# Nanobody variants against the ribonuclease P protein component

The target is the ribonuclease P protein component from Gloeobacterales.

Target sequence: MLPKCHRLRRHRDFEQVHRRGRRHSTARLHLLILRDDGGASRIGITTSRKVGNAVRRNRWRRLIRESLREVLPKIAPGYKIVVVVRSQPQEAEVPAYLEVRAEVHSLLLTSGVLAEGSTGA

Starting nanobody (VHH), numbered sequentially along the chain: QLQLVESGGGLVQAGGSMRLSCAASGSVSGYLMGWHRQAPGKQRELVAAIVSGLTLYDDSVKGRFTISRDNTKNTVYLQMNSLKVEDTAVYYCARLGVTTDDITNYWGQGTQVTVSS

Folding the sequences together gives this model.
């Protein structure tokens, strides 16, 4: 679970990000980003019923949440962010953690919300 | 239309080393580049990925495999050391589409790596 100061929880905030946020996408995920005047960036995760049953949606949310925790210190302040799991073919498996992590990190990087970090040491 | 061509696969003894190359017909800079593998009877799985200097590895290959790229040559590499029989697979290079201009995923045709004991 993400720290409380990094969680997007209010329905109004999700609606605002969905309506006004800039979108960056992979085949499986949307990253929606809206500039915010607040302090720490706040992140929410949404899945649609087209992703699958509750077990599959919960697995997607767990894998995305774990991916976010790993890079959380590198996320620039001042954003509302929503990670959306896109609809999947009925028979598609939920990807392994490494694939989900790679997609989440790539979206955060290409959208410009990752601070340049000290990656070797 | 991006093309990815893998090379460098073949037969190697356990404990040996091999380097795979993936030549792209277009830019690899700023994209998620990955090496996936598919062993007989198994699903294709991501082994290593690189985006803008960030590298990620499957636990089974950490410390043995290194992904890198040369943006001026549009080429991605996988250095494989201390090879094990269980590393035997077809290895695929991929470029994952990201952001607003191109979300298409591109795959190479694969190169066979066979590790003999």

All structures and outcomes here are computed predictions, and none has been measured in an assay.

## CDR1 and CDR2 against the target helix

The first variant carries L32→N in CDR1 and is predicted to bind far more weakly than the starting design. Binder L32 rests against A102 and S106 on a target helix, whereas with asparagine the model finds no reliable binding arrangement. The two side chains are similar in size, so the likely cost is burying a polar amide where a hydrophobic group sat.

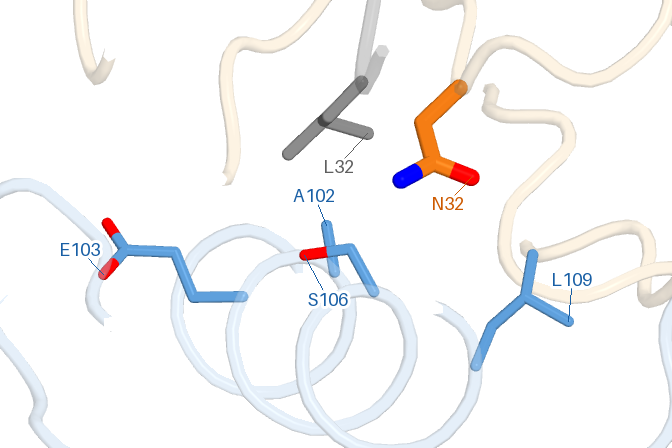
L32→N beside target A102, E103, S106 and L109, with the old side chain in gray, the new one in orange and target residues in blue. Dashes in these pictures mark polar contacts in a single prediction; the text counts only contacts that most of the models share.

With V51→L in CDR2, computed binding goes down relative to the parent, meaning the best design so far. Valine sits against target S106 and L109, further along the same helix. The leucine variant cannot be placed with confidence, but since it stays hydrophobic, its extra length or different branching is the probable problem.

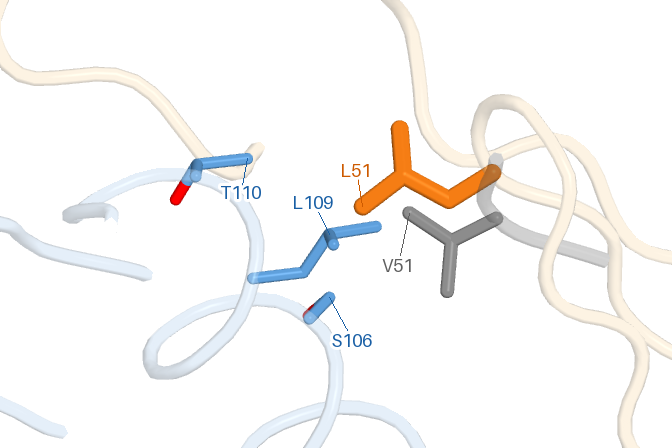
V51→L with target S106, L109 and T110.

V51→W ranks far lower than the parent. No dependable complex emerges to show what replaces valine's contacts with target S106 and L109. Tryptophan is much bigger than leucine and costs more, which suggests that space against the helix is limited.

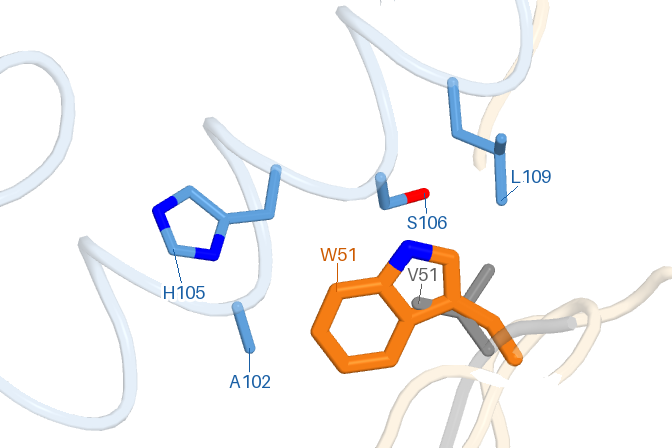
V51→W with target A102, H105, S106 and L109.

## In and around the helix contacts

In CDR3, L96→Y makes the modelled interaction weaker. Binder L96 has no consistent contact with the target, and the variant's placement is uncertain, so contacts do not explain this result. The leucine may help support the shape of its own loop.

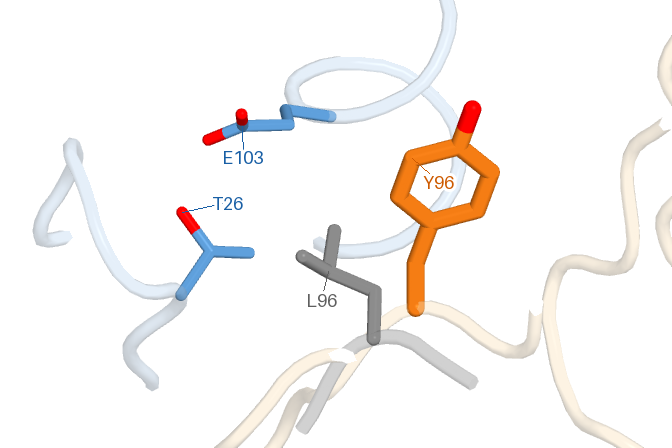
L96→Y with target T26 and E103.

The CDR2 variant Y57→V is less likely to bind, by the model. Tyrosine only grazes target L98, yet with valine the nanobody has no well-defined position on the target. So slight a contact hardly accounts for the loss, and valine may instead suit the local binder structure less well.

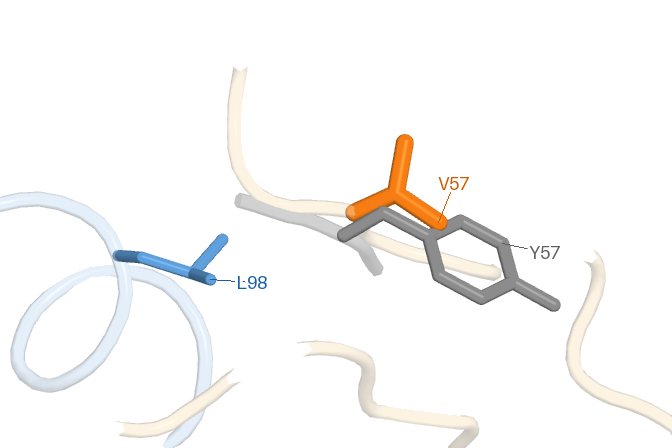
Y57→V with target L98.

Back in CDR1, L32→I lowers computed binding. Leucine's contacts with target A102 and S106 give way to an uncertain complex. Isoleucine has the same volume but branches closer to the backbone. Its penalty is smaller than asparagine's, suggesting that this site needs hydrophobic character and also prefers leucine's shape.

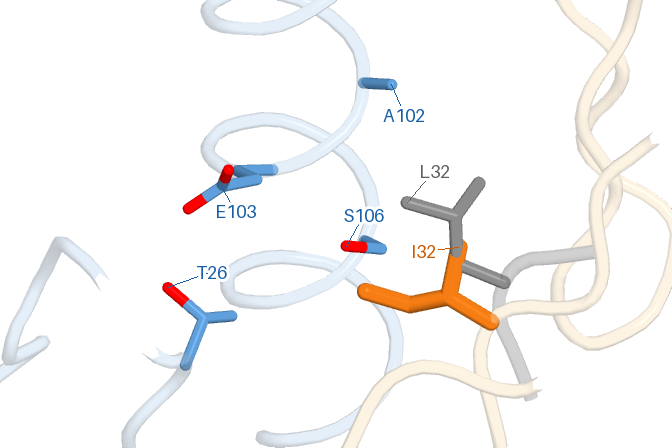
L32→I with target T26, A102, E103 and S106.

L56→T, in CDR2, is predicted to bind much more weakly. Leucine lies against target R101 and A102, where it can cover the alanine methyl and the nonpolar stem of the arginine. The variant gives no trustworthy arrangement, plausibly because threonine is too short and polar for that job. The starting design is still the parent.

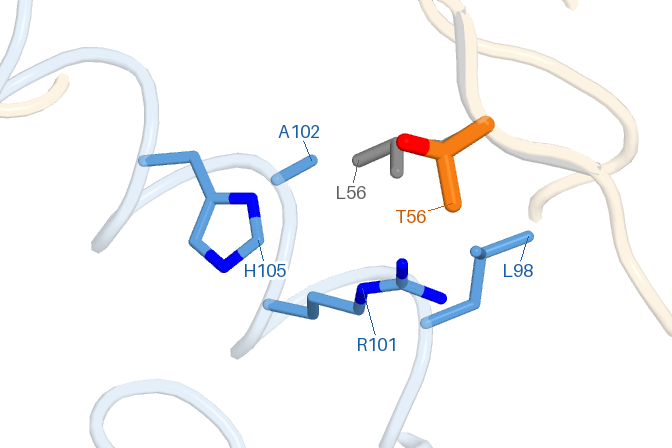
L56→T laid onto the parent's pose, with target L98, R101, A102 and H105.

The CDR2 mutation S52→G ranks higher and is carried forward in the new parent. Serine and glycine both just brush target L109, so the contacts offer no explanation. Perhaps the serine hydroxyl is poorly accommodated here, or the loop settles more easily without it.

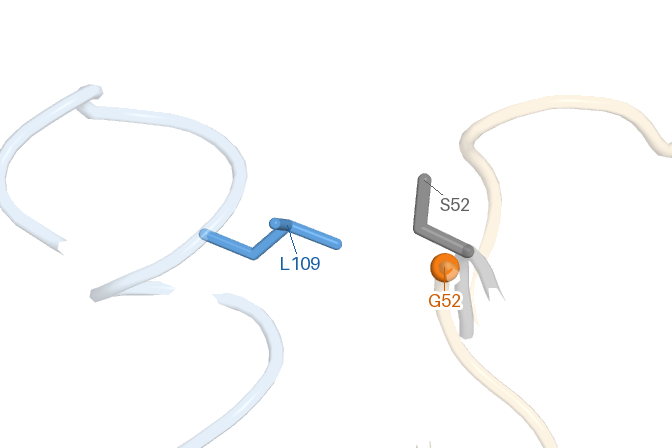
S52→G with target L109.

On this parent, V51→Y makes the modelled interaction far weaker. Valine here contacts target S106, while the tyrosine variant has no reliable placement. Leucine, tryptophan and tyrosine all lose to valine, the aromatics most heavily, which fits a site too tight for larger side chains.

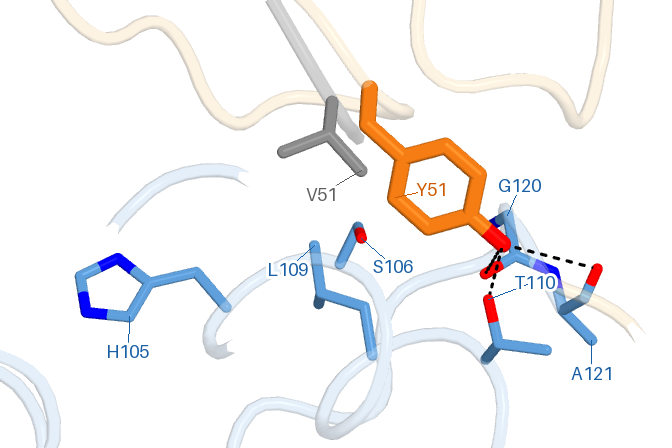
V51→Y with target H105, S106, L109, T110, G120 and A121.

## CDR3 along the target strand

Computed binding drops sharply with T99→F in CDR3. The backbone of binder T99 forms a hydrogen bond with the backbone of target S25, in a strand. Phenylalanine instead leans on target T110 in the helix. The hydrogen bond disappears, as does the contact between binder I103 and target T26, so the ring seems to draw the loop away from the strand.

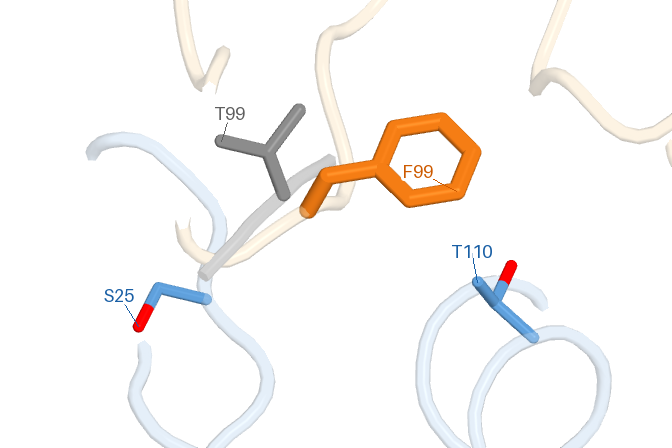
T99→F with target S25 and T110.

I103→P leaves the nanobody much less likely to bind, by the model. Isoleucine spans target S25, T26 and A27, where the strand runs into a loop, and the proline variant yields no convincing complex. Proline has less reach, restricts the backbone and lacks an amide hydrogen, so lost packing and a distorted CDR3 could both contribute.

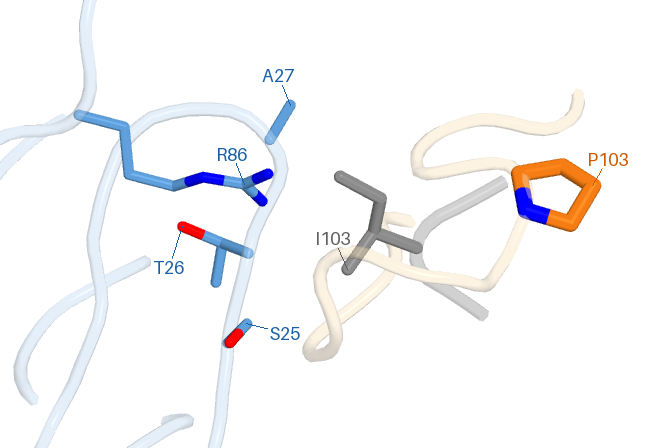
I103→P laid onto the parent's pose, with target S25, T26, A27 and R86.

T99→G is predicted to bind far more tightly, and it joins G52 in the parent. The backbone hydrogen bond to target S25 survives, and neighbouring binder T100 gains a contact with target H24. That bond needs no side chain, and glycine's flexibility probably lets the loop lie better along the strand. This fits the phenylalanine result, where added bulk comes with loss of the bond.

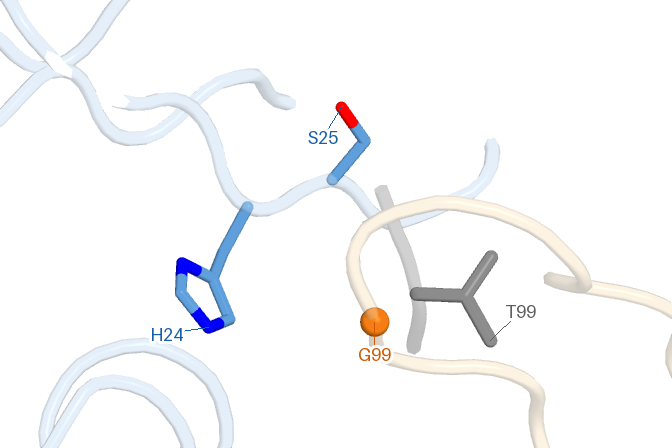
T99→G with target H24 and S25.

## CDR2 at the rim of the interface

With Y57→N, computed binding is essentially unchanged, and the parent keeps its tyrosine. In this parent Y57 lightly touches target L98 and R101, while asparagine retains only the glancing contact with L98. The ring therefore looks dispensable. The earlier loss with valine may reflect its branched shape or the different parent it was tested on.

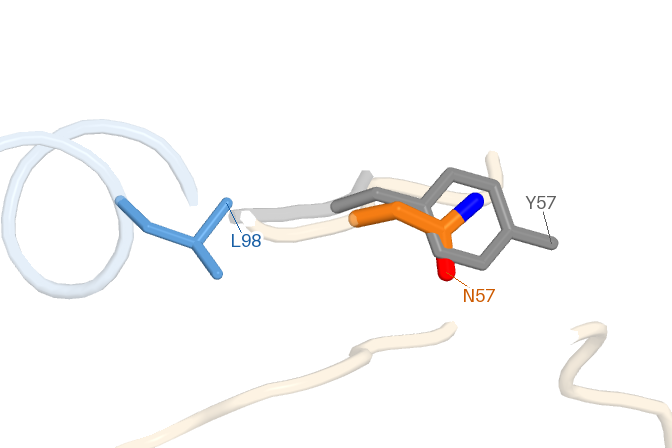
Y57→N with target L98.

Y57→W also ranks about level with the parent and is not kept. Tryptophan trades the faint contacts with target L98 and R101 for packing against G120 and A121 at the target's C-terminus. Chain ends are often mobile, which may be why the new contacts bring no evident benefit.

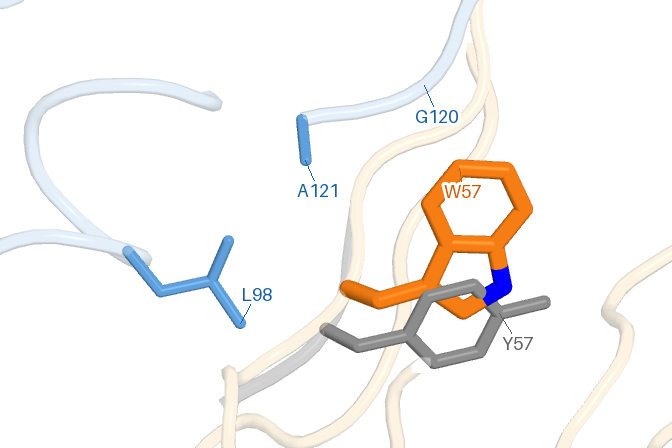
Y57→W with target L98, G120 and A121.

The modelled interaction gets stronger with G52→R, and this variant becomes the parent. Where glycine only skims target L109, arginine rests against it. Its long aliphatic stem can plausibly cover the leucine while the charged tip stays in water. Since glycine and arginine both improve on serine, small size cannot be the general requirement here.

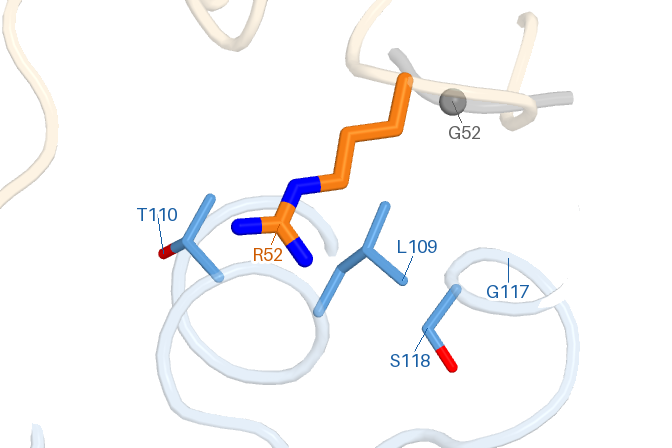
G52→R with target L109, T110, G117 and S118.

## CDR3 between helix and loop

V98→W ranks far lower, so the parent keeps its valine. Binder V98 nestles between target T26 in the loop and S106, L107 and T110 in the helix. Tryptophan retains T26 and S106, adds target A102 and E103, and makes a backbone hydrogen bond to S106. However, it gives up L107 and T110, and binder T100 loses target H24. The ring apparently cannot fit valine's niche and shifts CDR3, at a cost the new contacts do not repay.

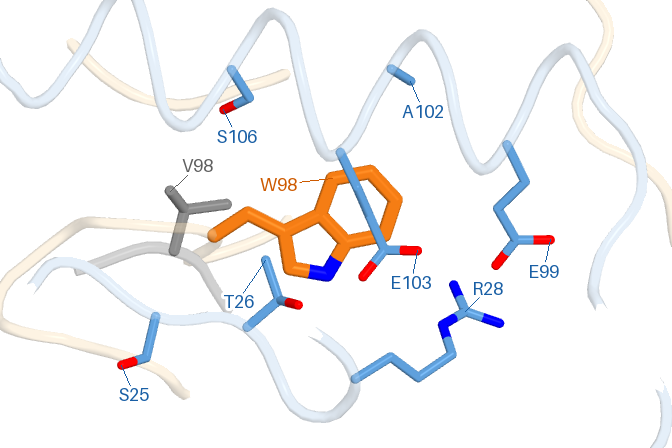
V98→W with target S25, T26, R28, E99, A102, E103 and S106.

## The interface as a whole

The best design overall combines S52→R, reached by way of glycine, with T99→G. It is predicted to bind far more tightly than the starting nanobody, and its interface is modelled with confidence.

Final sequence: QLQLVESGGGLVQAGGSMRLSCAASGSVSGYLMGWHRQAPGKQRELVAAIVRGLTLYDDSVKGRFTISRDNTKNTVYLQMNSLKVEDTAVYYCARLGVGTDDITNYWGQGTQVTVSS

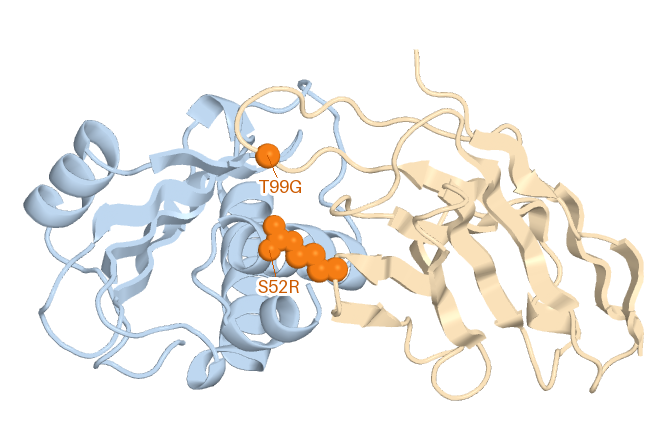
The whole final complex, with the target in pale blue, the binder in pale orange and the side chains that differ from the start as orange spheres.

Along the target helix, the predictions favor closely fitted aliphatic side chains: binder L32 on target S106, V51 on S106 and L109, L56 on R101 and A102, and V98 among T26, S106, L107 and T110. Binder L46 and L54 also contact the helix, the first at L98 and E99 and the second at H105, but no variant tests them. At the rim, arginine is the best of the residues tried at binder position 52, probably because it reaches target L109. Position 57 tolerates asparagine or tryptophan without gain.

Along the target strand, the model favors glycine at binder position 99, with its backbone bonded to target S25. Nearby, binder T100 meets target H24, and the hydrophobic I103 covers target S25 and T26.

The predictions argue most strongly against polar replacements for binder L32 and L56, aromatic rings at 51, 98 and 99, and proline at 103. They also disfavor tyrosine at 96 and valine at 57, despite little direct contact at either. Even the conservative L32→I and V51→L rank lower, so this helix appears to select for side-chain shape as well as hydrophobicity.